The binder covers a largely helical surface of a MADF domain-containing protein from Araneus ventricosus, where aromatic and aliphatic side chains lie among charged ones, many of them basic. It is a 90-residue minibinder that meets this surface with three helices. All structures and effects on binding described here come from computational prediction, not from experiment.

Target sequence: MACKFDVTVLCELVEARPCLWDKRSASYKNEVVRERSWEEIFTFLDDEYDAKTSSEKKETGEKIMNKWTNIRDAFIRSLKSKSGQAAKKKLHLS

Starting binder sequence: NVEKLMKLIKQLNEALKKYDEDPTEETANELFINFIAAMRLAEEMEEGKELGEPSEEFKEAYKNLMEMVENFYEEVEEKEEEEEKKKKKQ

Co-folded model of the target and the binder:
């Protein structure tokens, strides 16, 4: 990856854009809005994104989107460990 | 901010329950988004040190949330280390 970014920054950028994750959002199924949202994220995370060729932009975008998926999956894996199950169980206190 | 974080933790608990009952990509996304919201607010509150005198219920929920945050970062770091090792392999 040509850019470096903190996991927290990527999470913040995606959370701020409900069209990427909120099925109740009218924009959720709107591909134009979703593409615009992702390009904002790519531009923020990669200083050189706007100067890239179309092929380079696609490669960068795929790397960032794959990073998001991997981070989410890492979170899910962290819940399945014994320490994650203990923390999850304690969080469910009513 | 304490009241807001407790609301986010309640939403996170509901999302955890939904994922446990029906583990799909949709429920995983909802769960992760709710986790991110709670994590970010908790980190902002810790940096500002504006917790005041919170209830024992809040202290316990906050402690458990921060354990989840630590476990998440540990898993992310392990994956990144595996990716780095693969890149250095001939």

Initially, binder helix 1 lies against target I76, K88, L91 and H92. Helix 2 crosses target W21, W68, R72 and F75, and helix 3 runs from target L91 toward K67. Each candidate is made from, and compared with, the best design so far, called the baseline. Residues belong to the binder unless identified as the target's.

## Candidate 1: N13Q/E25D

For N13Q/E25D, the predicted effect on binding is neutral, and the starting design remains the baseline. In helix 1, Q13 keeps the hydrogen bond to the backbone of target L91 and trades packing against target H92 for a hydrogen bond to target S94. In helix 2, the shorter D25 still pairs with target R72. Both edits preserve their side-chain chemistry, which probably explains the tolerance.

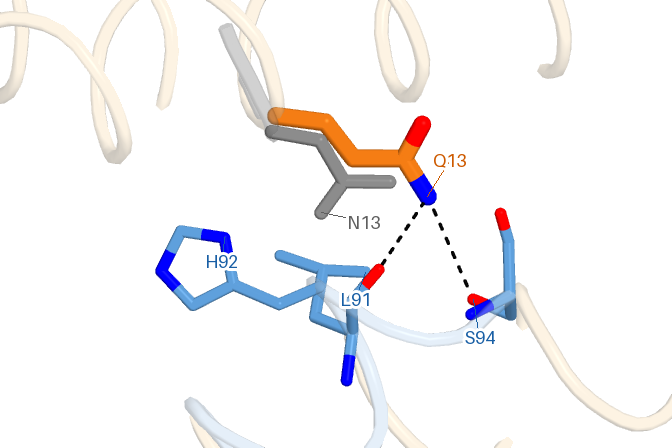
N13Q, with the old side chain in gray, the new one in orange, and target L91, H92 and S94 in blue. The close-ups each come from a single predicted structure, whose polar contacts are dashed; the text counts only contacts that most of the models share.

## Candidate 2: L12Q/N64Y

L12Q/N64Y leaves predicted binding about where it was and is not retained. In helix 1, L12 rests against target L91, whereas Q12 only grazes target F75. In helix 3, Y64 gives up a hydrogen bond to the backbone of target K90 and lies against target A87, K88 and L91. N13 also loses its bond to the target backbone. The new aromatic packing may offset these losses.

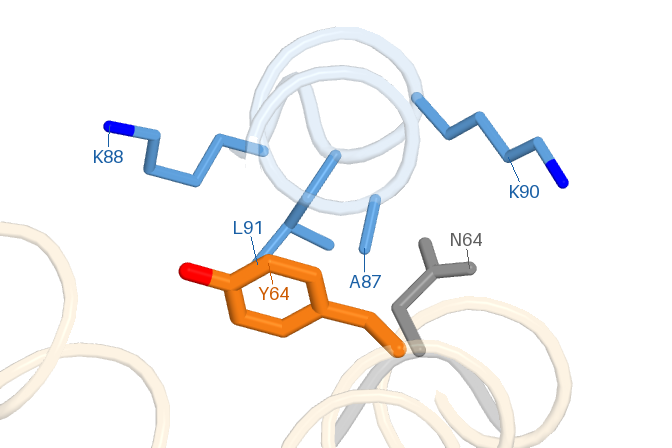
N64Y beside target A87, K88, K90 and L91.

## Candidate 3: N13H/E43W

With N13H/E43W, computed binding holds steady, and the baseline is unchanged. H13 keeps the bond to the backbone of target L91 and adds hydrogen bonding to target H92, so histidine seems an adequate substitute for the amide. In helix 2, E43 has no stable partner and W43 merely brushes target T8, leaving the large ring little to contribute.

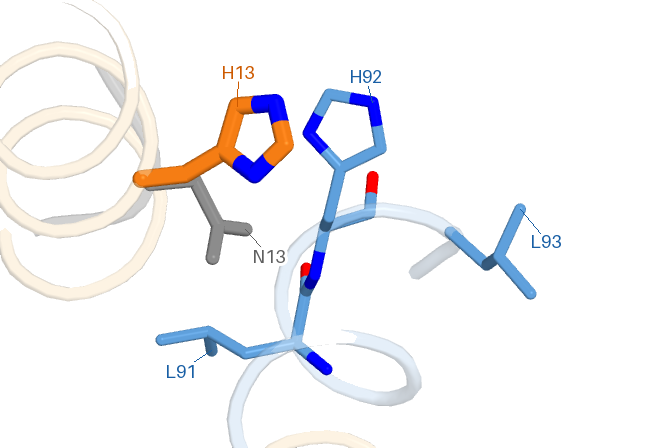
N13H beside target L91, H92 and L93.

## Candidate 4: N13L/F35I

Taken as a whole, the N13L/F35I variant is expected to bind far less tightly than the baseline and is discarded. L13 still touches target L91 and H92, but its side chain cannot form a hydrogen bond. In helix 2, I35 keeps contact with target F75, although M68 loses it. Candidate 2 sheds the same hydrogen bond without penalty, so poorer packing around target F75 is a plausible cause, but neither edit is isolated.

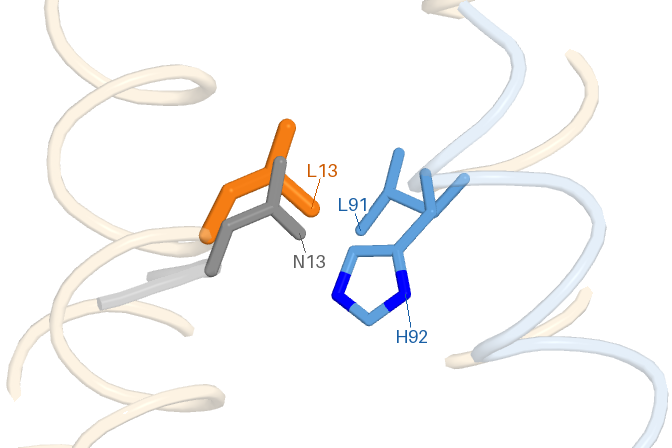
N13L beside target L91 and H92.

## Candidate 5: E26Q/F32L

The E26Q/F32L variant is assessed here, and its predicted binding is stronger than the baseline's. Both positions lie in helix 2. Q26 gives up the salt bridge to target K23 while still touching that residue, and gains a hydrogen bond to the backbone of target W21 and packing against target Y28. L32 loses target C11 but retains target W68, I71, R72 and F75. Nearby, A28 now reaches target R72 and I33 reaches target V14.

A smaller hydrophobic residue may let the helix settle more favorably, although the glutamine could equally be responsible. Both edits enter the baseline.

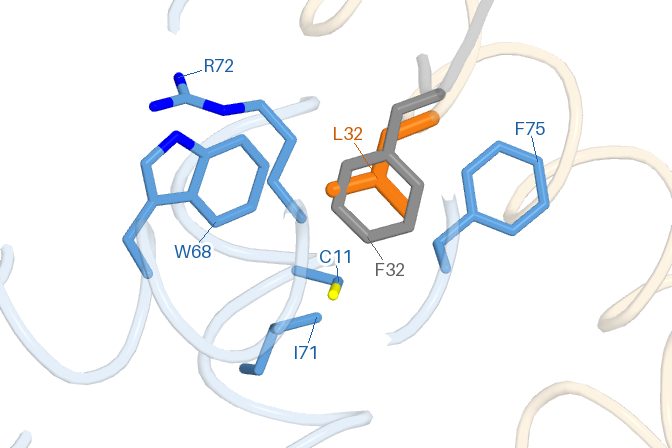
F32L among target C11, W68, I71, R72 and F75.

## Candidate 6: I33L/E75F

Set against the new baseline, I33L/E75F is modelled as an equivalent binder and is not kept. L33 in helix 2 exchanges target V14 for C11 while retaining target E15, W21 and W68. F75 in helix 3 forfeits the salt bridge to target R77 but keeps the existing packing and extends it to target S81, which may compensate.

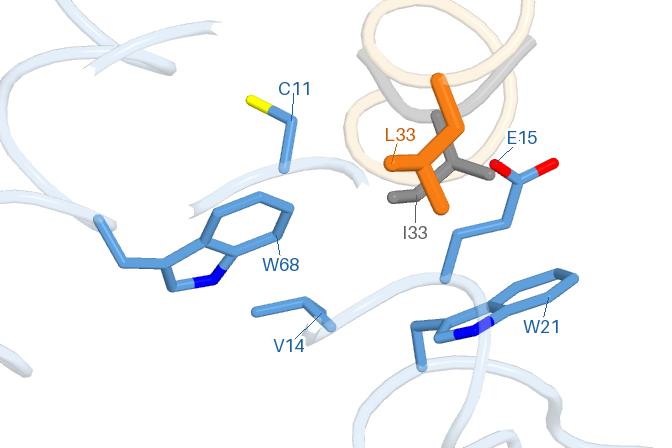
I33L among target C11, V14, E15, W21 and W68.

## Candidate 7: E57K/N64D

For E57K/N64D, the computed binding verdict is unfavorable, and the baseline stands. In helix 3, the previously unengaged position 57 now reaches target L93 and S94. D64 leaves target K90 to lie against target L91 and form hydrogen bonds with target H92. These added contacts do not explain the decline, though placing a carboxylate beside a leucine may carry a desolvation cost.

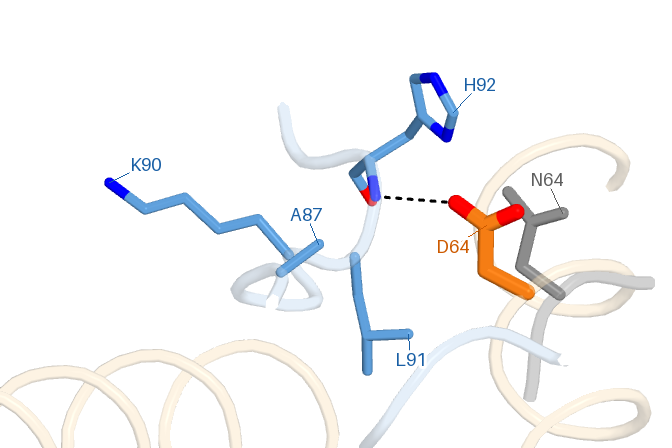
N64D beside target A87, K90, L91 and H92.

## Candidate 8: L32R/A61S

L32R/A61S weakens predicted binding and is set aside. R32 stays against target W68 and F75, but loses target I71 and brings a positive charge close to target R72. In helix 3, S61 replaces a marginal contact with target L91 by a hydrogen bond to the backbone of target H92. Repulsion within a largely hydrophobic site probably outweighs that gain.

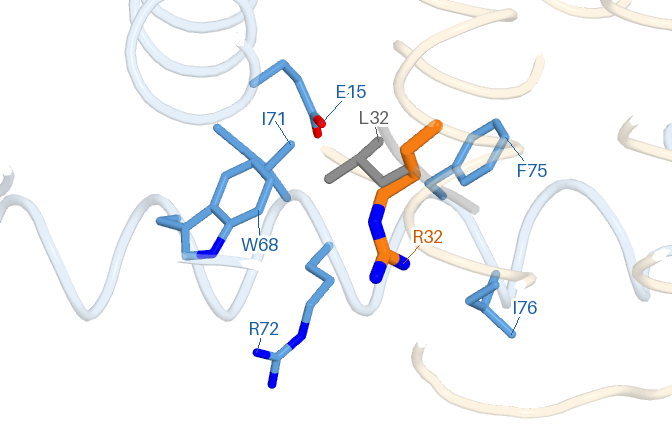
L32R among target E15, W68, I71, R72, F75 and I76.

## Candidate 9: L65Q/E67Y

With L65Q/E67Y, modelled binding goes down, so neither helix 3 edit is kept. Q65 loses a faint contact with target L91. Y67 keeps target A87 and forms a hydrogen bond to target S83, while N71 loses its bond to that serine. The contacts offer no clear cause; replacing leucine with a polar residue might disturb the binder's own packing.

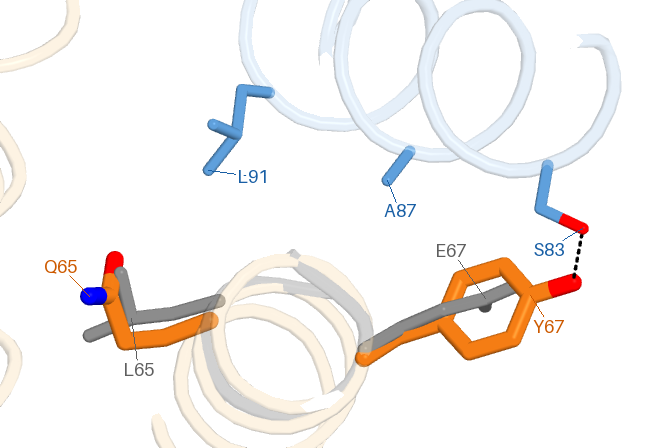
E67Y and L65Q with target S83, A87 and L91.

## Candidate 10: R40K/Y73F

The R40K/Y73F variant is expected to bind about as tightly as the baseline, which stays in place. In helix 2, R40 forms salt bridges with target E12 and E15, whereas K40 keeps only the former. In helix 3, F73 retains target K4 and adds target V7. These conservative changes may be individually minor or may cancel.

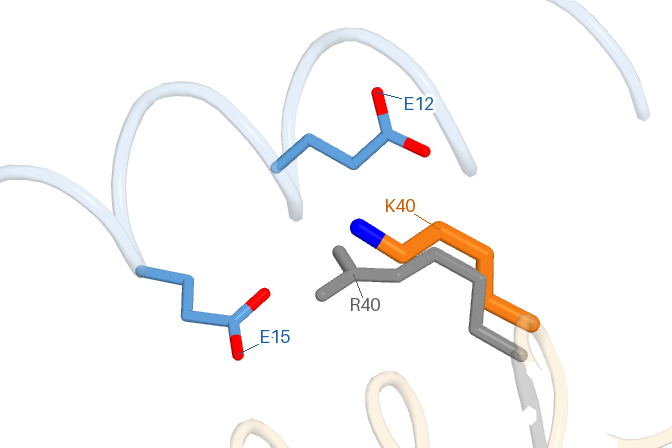
R40K beside target E12 and E15.

## Candidate 11: L31F/M68A

Here the variant is L31F/M68A, and its computed binding is weaker than the baseline's. In helix 2, F31 keeps target F75 and adds target L79. In helix 3, A68 loses the methionine's contact with target L91 and scarcely reaches target A87. The truncation may leave a hydrophobic gap, or the ring at 31 may crowd its neighbors. Neither edit is retained.

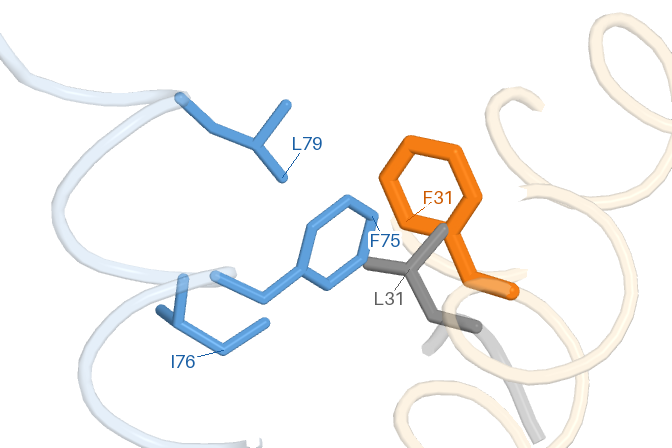
L31F beside target F75, I76 and L79.

## Candidate 12: L32W/E83N

Compared with the baseline, L32W/E83N is a weaker predicted binder and is dropped. W32 keeps the leucine's partners and regains target C11, but E25 and A28 no longer pack against target R72. In helix 3, N83 loses only a glancing contact with target N70. The bulky indole may hold helix 2 away from the surface, consistent with candidate 5.

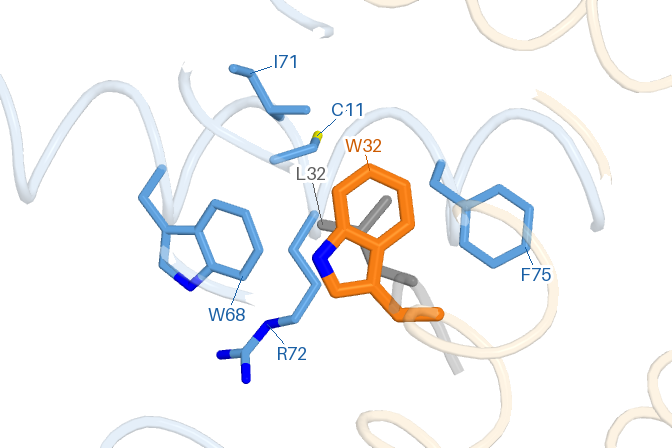
L32W among target C11, W68, I71, R72 and F75.

## Candidate 13: L31Y/F72L

For L31Y/F72L, the predicted effect on binding is strongly unfavorable, and the baseline is kept. Y31 adds target L79 to its contact with target F75. In helix 3, F72 spans target V7, I71 and F75, whereas L72 reaches only target A74 and F75. Leucine appears too short for this hydrophobic patch, although an aromatic residue at 31 may again contribute.

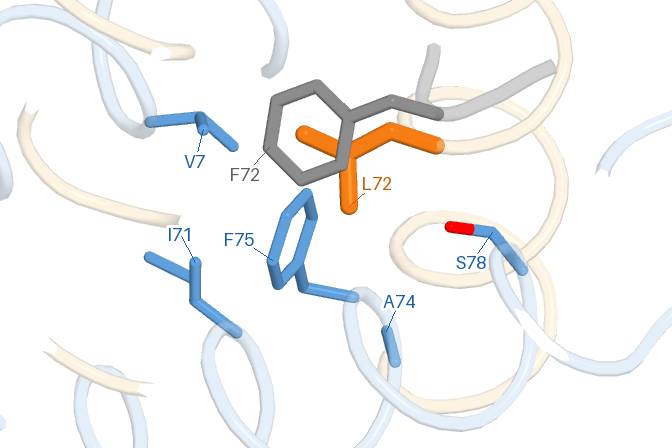
F72L among target V7, I71, A74, F75 and S78.

## Candidate 14: E25K/E80A

E25K/E80A lowers the binder's computed affinity and is not carried forward. K25 still lies against target R72, but a salt bridge becomes a pairing of like charges. In helix 3, A80 loses both the salt bridge to target K67 and contact with target C3. Each edit removes an acidic partner for a basic target residue, so either could account for the result.

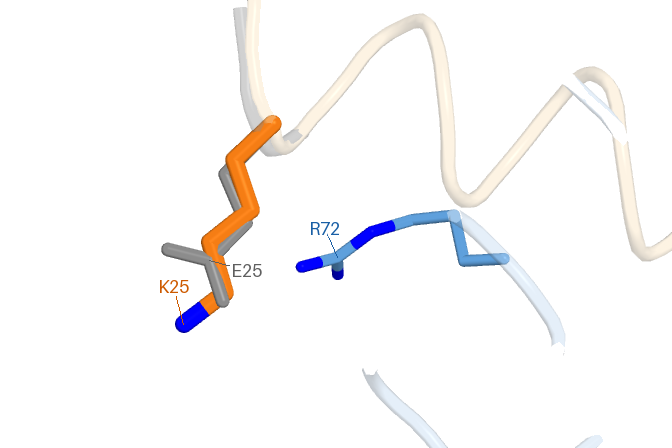
E25K beside target R72.

## Candidate 15: L16F/F72W

With L16F/F72W, predicted binding falls, and the baseline stands. In helix 1, F16 keeps target L79 but loses target K88. W72 retains the phenylalanine's partners and adds target C11, target A74 and a hydrogen bond to the backbone of target I71. Meanwhile, A28 loses target R72 and I33 loses target V14, suggesting that the added bulk is accommodated at the expense of helix 2.

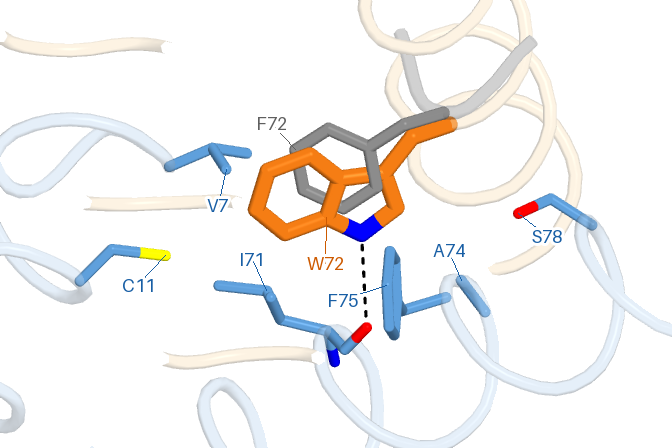
F72W among target V7, C11, I71, A74, F75 and S78.

## Candidate 16: N64A/K86F

Taken as a whole, the N64A/K86F variant is expected to bind more tightly than the baseline. A64 gives up the hydrogen bond to the backbone of target K90, but still touches that residue and now meets target L91. Nearby, E67 gains a salt bridge to target K90 and M68 reaches target A87. Position 86, late in helix 3, has no persistent target contact before or after.

A small, helix-favoring residue at 64 plausibly allows a closer fit, although an indirect effect of F86 cannot be excluded. Both edits join the baseline.

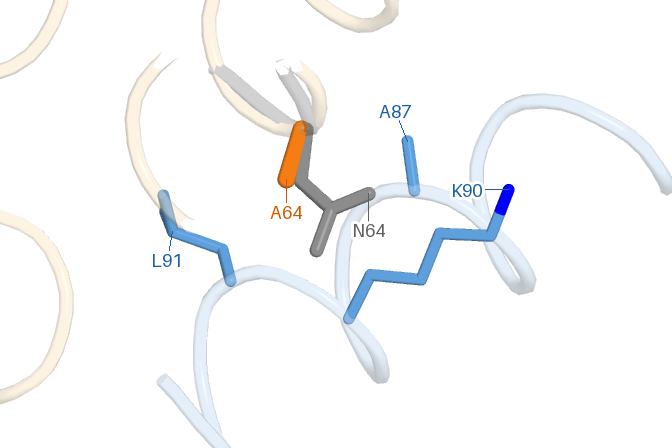
N64A beside target A87, K90 and L91.

## Candidate 17: E30I/E77A

The variant assessed is E30I/E77A, whose modelled binding is weaker than that of the updated baseline. Position 30 in helix 2 touches target W21 with either side chain, and position 77 in helix 3 remains unengaged. Q26 loses its hydrogen bond to the backbone of target W21, but the edited residues' own contacts do not explain the outcome. Both edits are dropped.

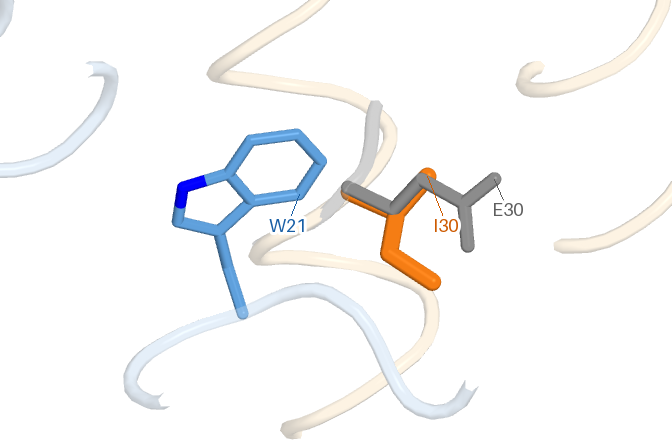
E30I beside target W21.

## Candidate 18: E67I/F72I

Set against the baseline, E67I/F72I is predicted to be a much weaker binder and is discarded. I67 loses the salt bridge to target K90 and only skims target S83. I72, like L72 earlier, contacts target A74 and F75 but misses target V7 and I71. I9, L12 and N13 also cease packing against target L91. The repeated pattern suggests that position 72 needs a ring's reach, though the lost charge pair may add to the cost.

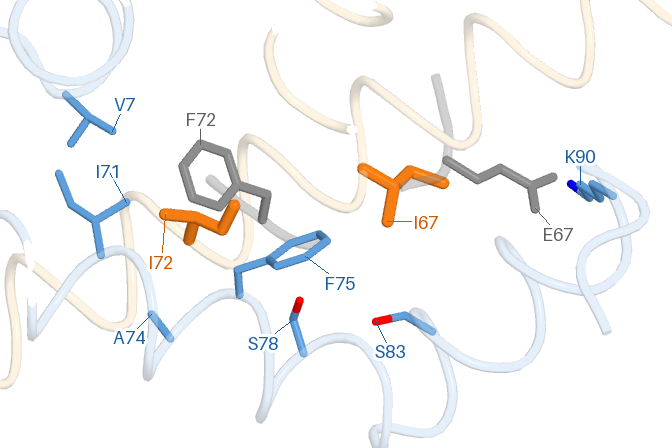
F72I and E67I with target V7, I71, A74, F75, S83 and K90.

## Candidate 19: R40E/E57Q

For R40E/E57Q, the computed binding verdict is neutral, and the baseline is unchanged. E40 replaces salt bridges to target E12 and E15 with an approach of like charges, while Q57 firms up a slight contact with target S94. Tolerance of this charge reversal suggests that those salt bridges contribute little. Q26 again loses its bond to target W21, so that loss alone is unlikely to explain candidate 17.

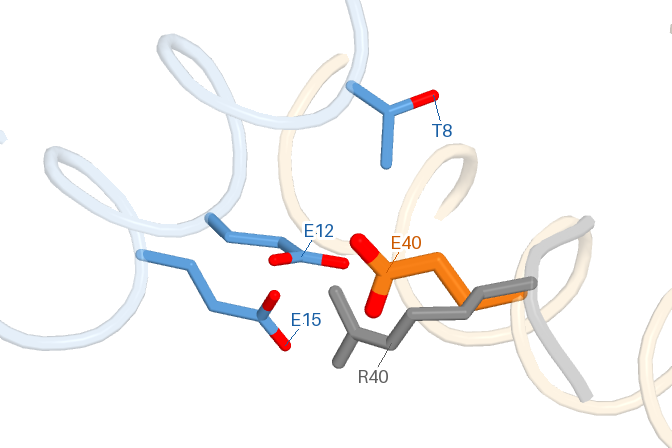
R40E beside target T8, E12 and E15.

## Resulting design and target preferences

The best design overall is candidate 16, which carries E26Q/F32L/N64A/K86F and is predicted to bind far better than the starting design.

Final binder sequence: NVEKLMKLIKQLNEALKKYDEDPTEQTANELLINFIAAMRLAEEMEEGKELGEPSEEFKEAYKALMEMVENFYEEVEEKEEEEEKFKKKQ

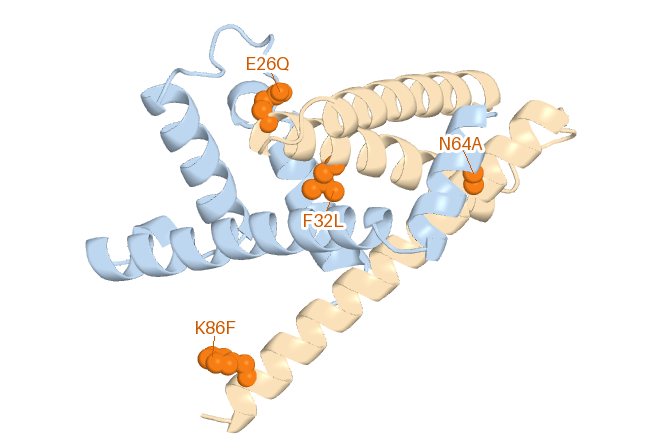
The final complex, with the target in pale blue, the binder in pale orange, and side chains that differ from the start as orange spheres.

Because the edits come in pairs, preferences at single positions remain inferences. The predictions favor a carefully sized hydrophobic center over target W68, I71 and F75. Leucine suits position 32, where tryptophan and arginine accompany weaker predicted binding. Phenylalanine suits position 72, reaching target V7 and I71 where leucine and isoleucine fall short, without tryptophan's bulk. L31 and F35 against target F75, L16 against target L79 and K88, and M68 against target L91 appear worth preserving, as does a small, nonpolar residue at 64.

Around this center, the predictions favor acidic residues at 25, 67 and 80, facing target R72, K90 and K67 respectively, together with glutamine at 26 and a side chain capable of hydrogen bonding at 13. Position 40 accepts either charge. They argue against placing positive charge near target R72, shortening the hydrophobic side chains at 35, 68 and 72, and enlarging central residues simply to gain contacts.